Target, a bacterial MaoC-like domain-containing protein: MAAERIPGIPTLANRVGDVLGVSDWLTVGQDRIDAFAGATGDDQWIHTDPERAARESPYGTTVAHGLLTLSLLPVLAAQAFAVDDVATKLNYGFNRVRFTAPVPAGGRVRAGFRLKAVEPQDGRRHLITVEATVELEGSPRPACVAEMLVVYVE

Starting design, a 64-residue minibinder: SMTPRELAEHYIDVLENNGLEAFKDLFFEDFEDEEFIEKYGEARMLNMFEMVIDFYLNGGDFVI

A model of the two together, with the target as the first chain:
Amino acid sequence: MAAERIPGIPTLANRVGDVLGVSDWLTVGQDRIDAFAGATGDDQWIHTDPERAARESPYGTTVAHGLLTLSLLPVLAAQAFAVDDVATKLNYGFNRVRFTAPVPAGGRVRAGFRLKAVEPQDGRRHLITVEATVELEGSPRPACVAEMLVVYVE
Amino acid sequence: SMTPRELAEHYIDVLENNGLEAFKDLFFEDFEDEEFIEKYGEARMLNMFEMVIDFYLNGGDFVI
């Protein structure tokens, strides 16, 4: 599904409270989990050992790192919405992050993005606060909820 | 006849709806049931107890 196009910062500022868009589904496979474990050094058995997870995990499978799920947000946001007439988009940080359900290996996630605030910084910079809710397919609980901070420079 | 994930989610629901003591009472009743332990595994059940306690102590977040 194509990202929702927002014609510029003035239009974005009128959308506070709205869901700006929802990403496509993304499968979180074991190969992706293993790559993240290798990149970070967090290779705990709960993420990387499917046979032990089948025997001893509360969930019966390996699960993604919470931080892996969080790390997907920039690519999922790009699928969900785009703001026109900006020169630069900076991933500025997060206010808060909650990991609310483990993502099993092979599970599918998508994220919805709700605009919480648009705050002018100076005449060309705008601080955008977006609440990302990462949905886990088949789960009544989201996988992750995070407040993303993005700076747009016109 | 729940999957391991369904059982874990059930214990979380009991904790959230009925409190820590209700969860502990249910868990230990299940843990003392030999047929239940054969189905789910002792190591898994102990890891599940720790997971639910960590969830409680961390205000409803998973540590992963």
């Amino acid at each position: 599904m194509a990202a929702e196009r927002i014609p510029g910062i003035p239009t974005l500022a009128n959308r506070v409270g709205d869901v700006l868009g929802v990403s496509d589904w993304l499968t979180v496979g074991q190969d992706r989990i293993d790559a993240f474990a290798g990149a970070t050094g967090d290779d705990q058995w709960i993420h990387t050992d499917p046979e032990r997870a089948a025997r001893e995990s509360p969930y019966g499978t390996t699960v993604a790192h919470g931080l892996l799920t969080l790390s997907l947000l920039p690519v999922l946001a790009a699928q969900a919405f785009a703001v026109d007439d900006v020169a630069t988009k900076l991933n500025y940080g997060f206010n808060r992050v909650r990991f609310t359900a483990p993502v099993p290996a092979g599970g599918r996630v998508r994220a919805g993005f709700r605009l919480k605030a648009v705050e002018p910084q100076d005449g060309r910079r705008h601080l955008i606060t977006v609440e990302a809710t990462v949905e886990l397919e088949g789960s009544p609980r989201p996988a992750c909820v995070a407040e993303m901070l993005v700076v747009y420079v016109e | 006849s729940m999957t391991p994930r369904e059982l874990a989610e059930h214990y979380i629901d009991v904790l959230e709806n009925n409190g820590l003591e209700a969860f502990k009472d249910l868990f230990f009743e299940d843990f003392e049931d030999e047929e239940f332990i054969e189905k789910y595994g002792e190591a898994r059940m102990l890891n599940m107890f720790e997971m639910v306690i960590d969830f409680y102590l961390n205000g409803g977040d998973f540590v992963i």

The site was made mostly of target loops. Helix 4 of the binder lay along the target's Ala54–Tyr59 stretch, helix 1 reached Tyr59, Gly60, Pro102 and Arg141, and the C-terminal tail ran beside Arg98–Pro102. All structures and binding outcomes here were computed, and none came from an assay.

The first mutation, F55G, changed a helix 4 residue that rested against the target's Arg141. Predicted binding fell sharply, and no reliable pose emerged. Glycine removes the ring and favors helices poorly, so both the contact and the helix may have suffered.

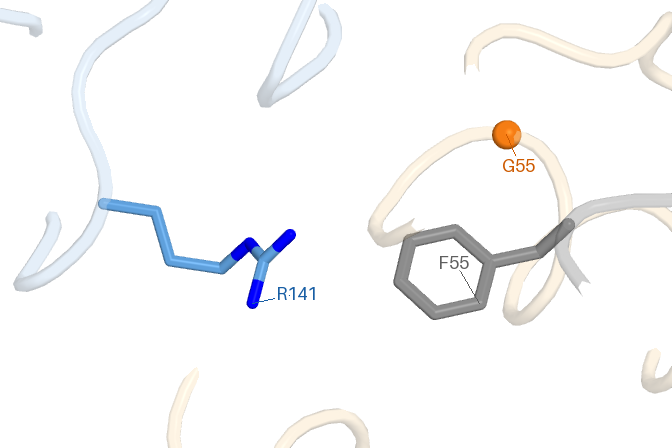
F55G overlaid on the earlier pose near Arg141, with the old side chain gray, the new residue orange and the target's residues blue. Dashes in these pictures mark polar contacts in a single prediction; the text follows the consensus of the predictions, so the two can differ.

In A8F/D25K/E50D, Ala8 had grazed the target's Pro58 and Tyr59, while Asp25 and Glu50 had no lasting contact. The modeled complex was destabilized, and its arrangement was uncertain. A phenyl ring may have crowded the alanine's space, though any of the mutations could have been responsible.

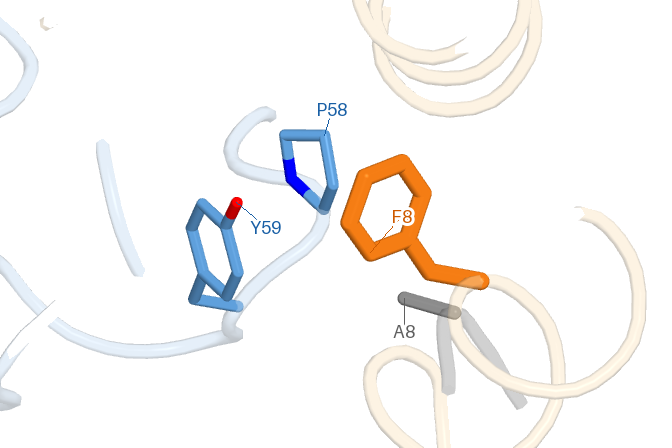
A8F beside the target's Pro58 and Tyr59.

R5K/A43K/D61Q altered Arg5, which lay on the target's Tyr59 and hydrogen-bonded to the Pro102 backbone; Ala43, which touched Glu56; and Asp61, which formed a salt bridge with Arg98. It was predicted to perform on a par with the starting design, which was retained. Lys5 kept only Tyr59, Lys43 still touched Glu56, and Gln61 traded the salt bridge for a hydrogen bond to the Phe99 backbone. Gains and losses may have canceled.

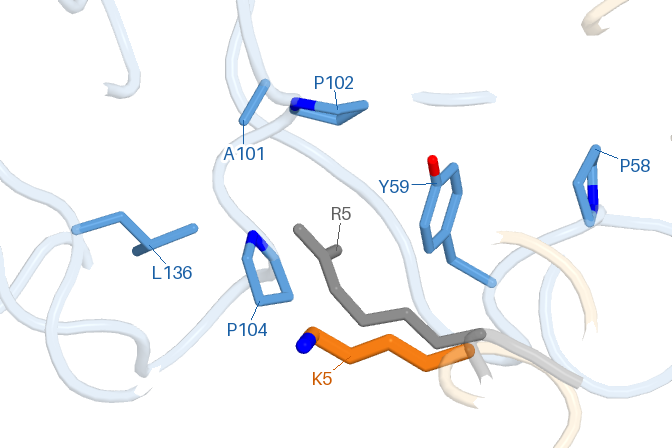
R5K near the target's Tyr59, Pro102 and Pro104.

D61Q alone again replaced the tail's partner for the target's Arg98. The model made this a superior binder, and it became the current lead. Gln61 packed against Arg98 and hydrogen-bonded to the Phe99 backbone. Its longer, neutral amide apparently secured the tail to this strand better than an exposed salt bridge did, suggesting that the two lysines had together offset the benefit.

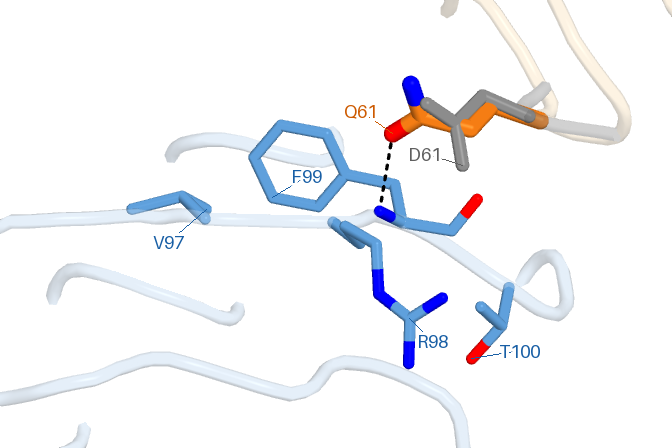
D61Q alongside the target's Val97–Thr100.

P4N/Y40R/F62G changed Pro4, on the target's Gly60; Tyr40, which brushed Arg55; and Phe62, which paired backbones with Phe99 and covered Thr100–Pro102. Computed binding was much weaker than the current lead's, with no dependable placement. Losing the broad Phe62 contact was a plausible cause, but it was not tested separately.

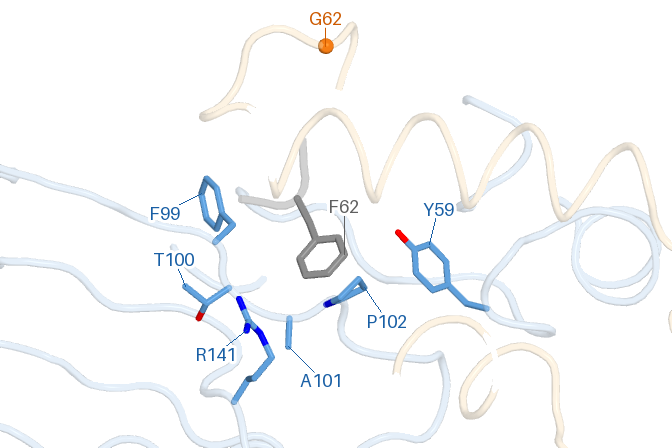
F62G overlaid on the earlier pose, by the target's Phe99–Pro102.

F36I/F55Y/Q61D involved Phe36, which had no steady contact, Phe55, now only skimming the target's Arg141, and Gln61, bonded to Phe99. Predicted binding dropped steeply. Asp61 regained the Arg98 salt bridge at the expense of the backbone bond, and neither Ile36 nor Tyr55 engaged the target. The reversion probably cost something, and the other mutations may have disturbed the binder's own packing.

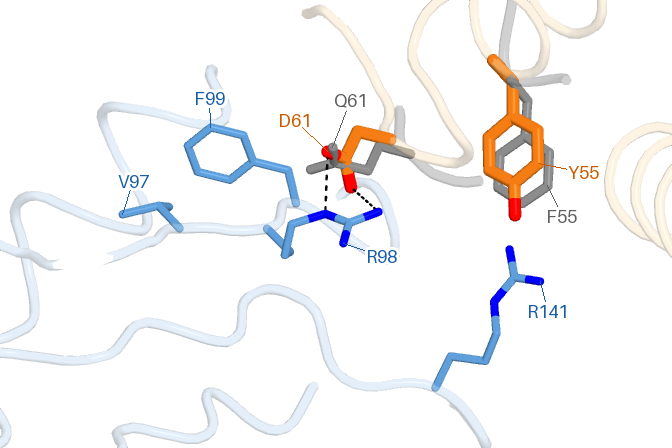
Q61D and F55Y with the target's Arg98, Phe99 and Arg141.

N47T/M48I/Q61D combined that reversion with mutations at Asn47, which bonded to the target's Glu56 backbone and touched Pro58, and Met48, also on Pro58. The modeled complex was greatly destabilized and could not be placed with confidence. Threonine and isoleucine both branch close to the backbone, which may have suited this helical face poorly.

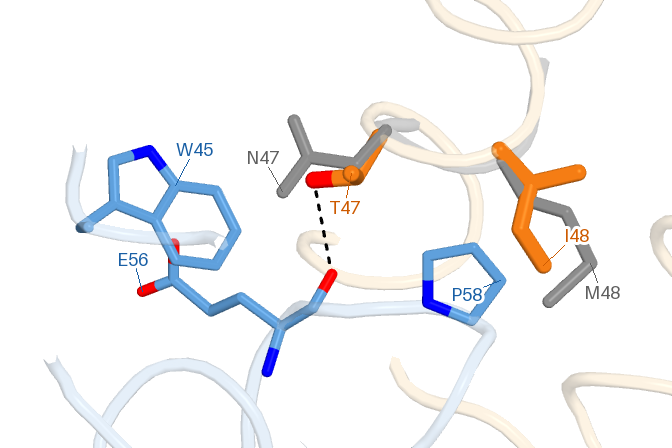
N47T and M48I near the target's Trp45, Glu56 and Pro58.

A43Y/F55L/F62L changed the residues facing the target's Glu56, Arg141 and Phe99–Pro102, respectively. It was predicted to perform far worse than the current lead, and its pose was unresolved. Leucine may have been a poor substitute for either flat ring, or tyrosine too large at position 43.

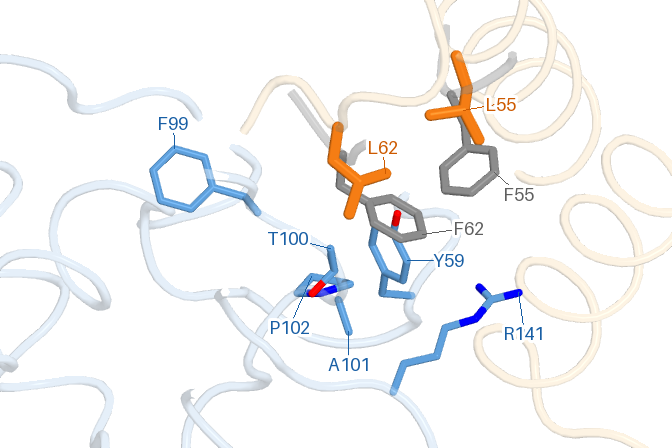
F62L and F55L with the target's Phe99–Pro102 and Arg141.

E16R reversed the charge of a helix 1 residue that formed a salt bridge with the target's Arg141. The calculation gave a markedly inferior binder. Arg16 lay against Arg141, putting like charges together, and Gln61 lost its bond to Phe99. Replacing attraction with repulsion probably unsettled the wider interface.

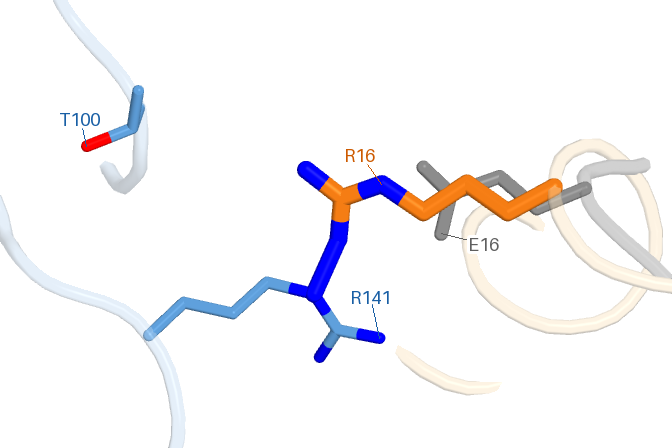
E16R next to the target's Arg141 and Thr100.

R5M/E9M/E35K replaced Arg5, which contacted the target's Tyr59 and Pro102, and two glutamates without steady contacts. Predicted binding was much stronger, and this variant became the current lead, carrying Gln61 forward. Met5 packed against Tyr59, Pro102 and Pro104, Met9 reached Pro102 and Arg141, and Lys35 made no lasting contact. The binder's Arg44 also gained a bond to the Arg55 backbone, and its Phe62 reached Tyr59. Flexible, nonpolar side chains likely suited this patch of rings, although no mutation was isolated.

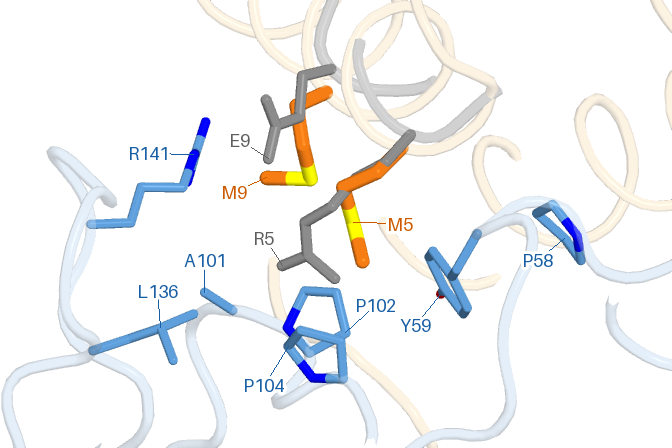
R5M and E9M with the target's Tyr59, Pro102, Pro104 and Arg141.

M48E changed a methionine that lay on the target's Pro58. Computed binding decreased greatly, leaving no trustworthy pose. A carboxylate would be costly to bury against a proline ring, which offers it no hydrogen bond.

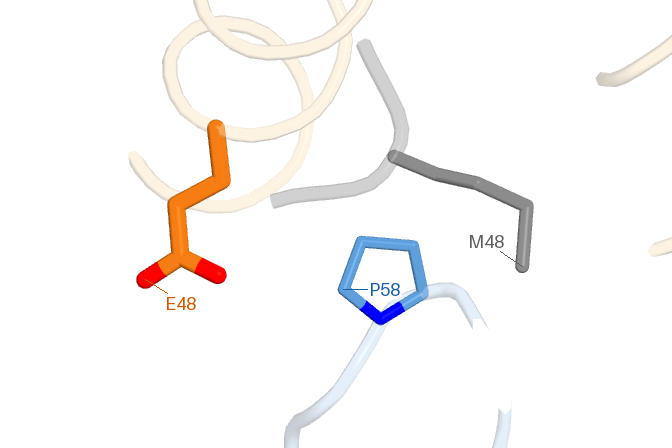
M48E overlaid on the earlier pose, beside the target's Pro58.

I12S/N47I/Q61I altered Ile12, at the edge of the target's Arg141, and the amides bonded to the Glu56 and Phe99 backbones. The modeled complex was severely destabilized, with no settled arrangement. Isoleucine side chains cannot make either bond, and serine may have weakened the packing of helix 1.

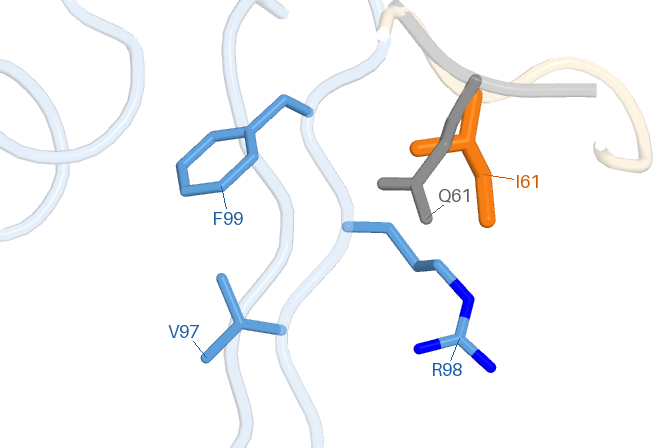
Q61I by the target's Val97, Arg98 and Phe99.

Q61L singled out the glutamine that touched the target's Arg98 and bonded to Phe99. It was predicted to perform worse than the current lead. Leu61 kept the Arg98 packing but lost the hydrogen bond, and the recently gained contacts of the binder's Arg44 and Phe62 disappeared. With size roughly preserved, this pointed to the amide as the useful feature.

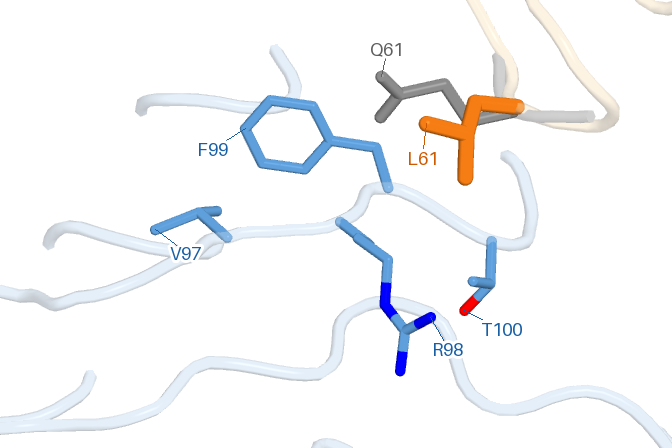
Q61L alongside the target's Val97–Thr100.

I64L changed the last residue, which paired backbones with the target's Gly66 and packed against Pro102. The model gave an equivalent binder, and Ile64 was retained. Leu64 kept both interactions, while the binder's Gly60 gained a backbone bond to Arg98 and its Phe62 left Tyr59. Either aliphatic shape seemed adequate here.

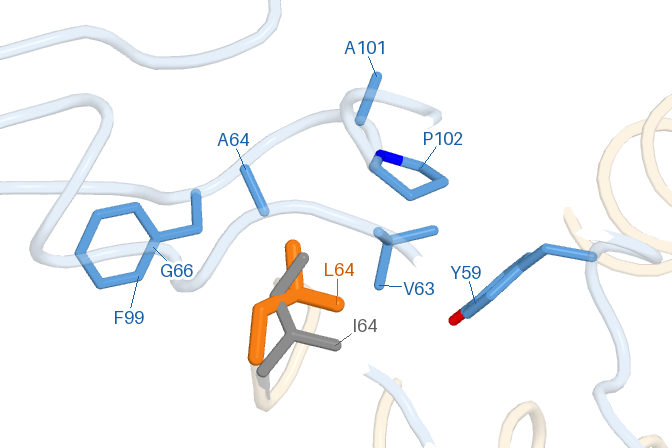
I64L near the target's Gly66 and Pro102.

P4A/N47M/Q61L replaced the proline on the target's Gly60 and the amides bonded to Glu56 and Phe99. Predicted binding was far weaker. Ala4 only brushed Pro58–Gly60, Met47 packed against Trp45 and Pro58, and Leu61 rested on Arg98. Neighboring contacts shifted too, but the new ones apparently did not repay the lost hydrogen bonds.

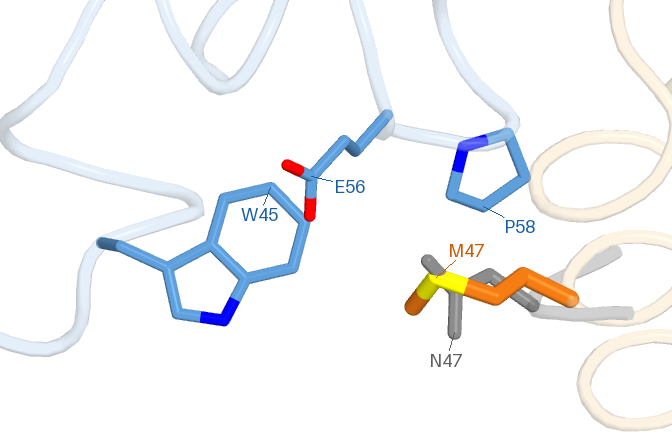
N47M with the target's Trp45, Glu56 and Pro58.

M9L/E16K/I64T changed Met9, on the target's Pro102 and Arg141; Glu16, paired with Arg141; and Ile64, by Gly66 and Pro102. Computed binding declined heavily, and the pose was uncertain. Lys16 repeated the charge reversal of E16R, which may have been enough by itself.

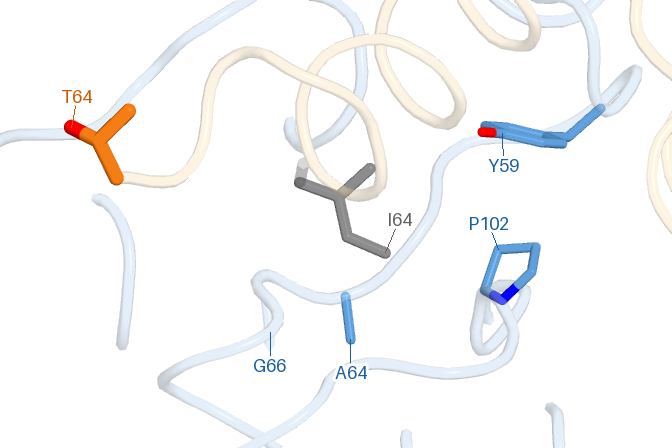
I64T overlaid on the earlier pose, near the target's Gly66 and Pro102.

I12G/E16D/Q61H altered the isoleucine and glutamate facing the target's Arg141 and the glutamine bonded to Phe99. The modeled complex was strongly destabilized and lacked a credible pose. Aspartate kept the charge with less reach, and glycine could have loosened helix 1, but the effects could not be separated.

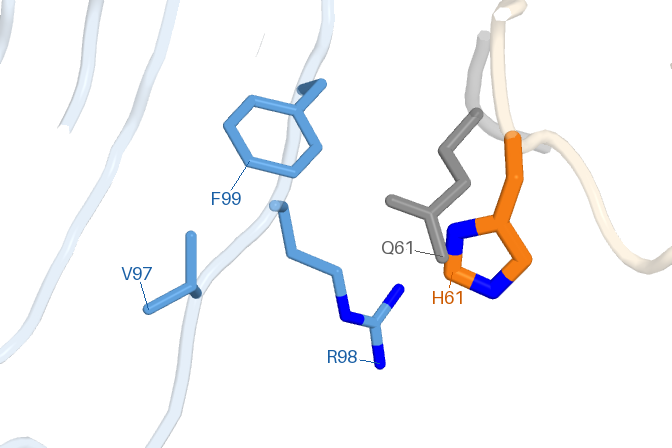
Q61H beside the target's Val97, Arg98 and Phe99.

E16R/R44Q/M48I changed the partners of the target's Arg141 and Pro58, together with Arg44, which bonded to the backbones of Ala54, Arg55 and Ser57. It was predicted to perform much worse than the current lead, with no firm placement. Glutamine probably could not reproduce arginine's spread of bonds, but E16R had already been damaging alone.

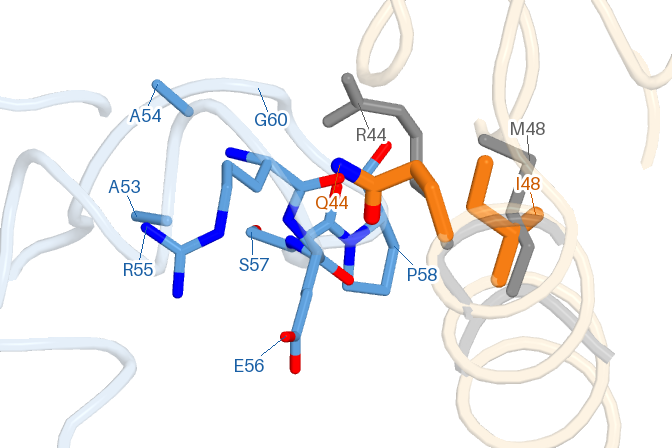
R44Q and M48I overlaid on the earlier pose, along the target's Ala53–Pro58.

I12L changed the branching of a residue that made only glancing contact with the target's Arg141. The prediction was a greatly inferior binder with no reliable pose. That contact did not explain the loss; Ile12 may have mattered to the binder's own packing.

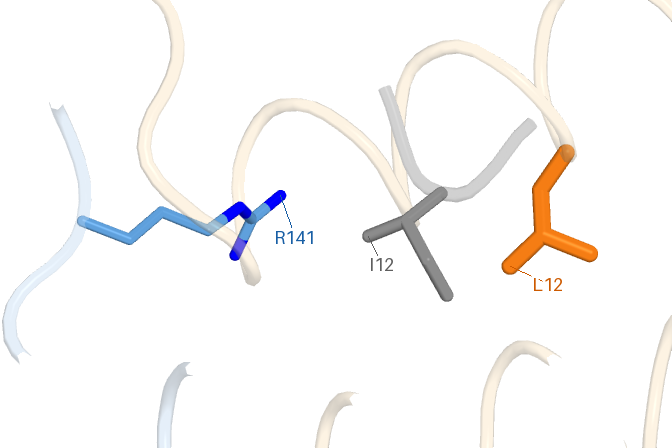
I12L overlaid on the earlier pose, near the target's Arg141.

The best design overall was therefore R5M/E9M/E35K/D61Q, with a confidently modeled interface and far better predicted binding than the start.

Final design: SMTPMELAMHYIDVLENNGLEAFKDLFFEDFEDEKFIEKYGEARMLNMFEMVIDFYLNGGQFVI

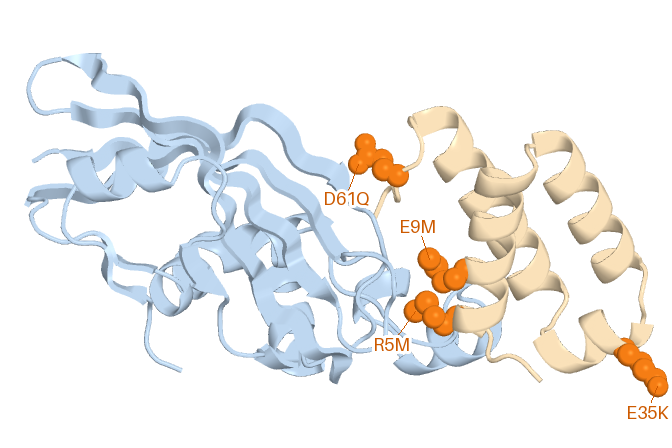
The final complex, with the target pale blue, the binder pale orange and the side chains that differ from the start as orange spheres.

The predictions favored nonpolar cover for the target's Pro58, Tyr59, Pro102 and Pro104, supplied by the binder's Met5, Met9, Met48, Met51 and Phe62, with isoleucine or leucine at position 64. Around that cover they favored side chains that hydrogen-bond to the target's backbone: Arg44 and Asn47 along Ala54–Ser57, and Gln61 at Phe99. The target's Arg141 was best met by acid, with both Asp13 and Glu16 forming salt bridges in the final model. Single mutations argued against a positive charge at binder position 16, a carboxylate at 48, aspartate or leucine at 61, glycine at 55 and leucine at 12. The case for the particular side chains at 5, 9, 44, 47 and 62 rested on contacts and combined mutations, and that for Asp13 and Met51 on contacts alone, so those preferences were less certain.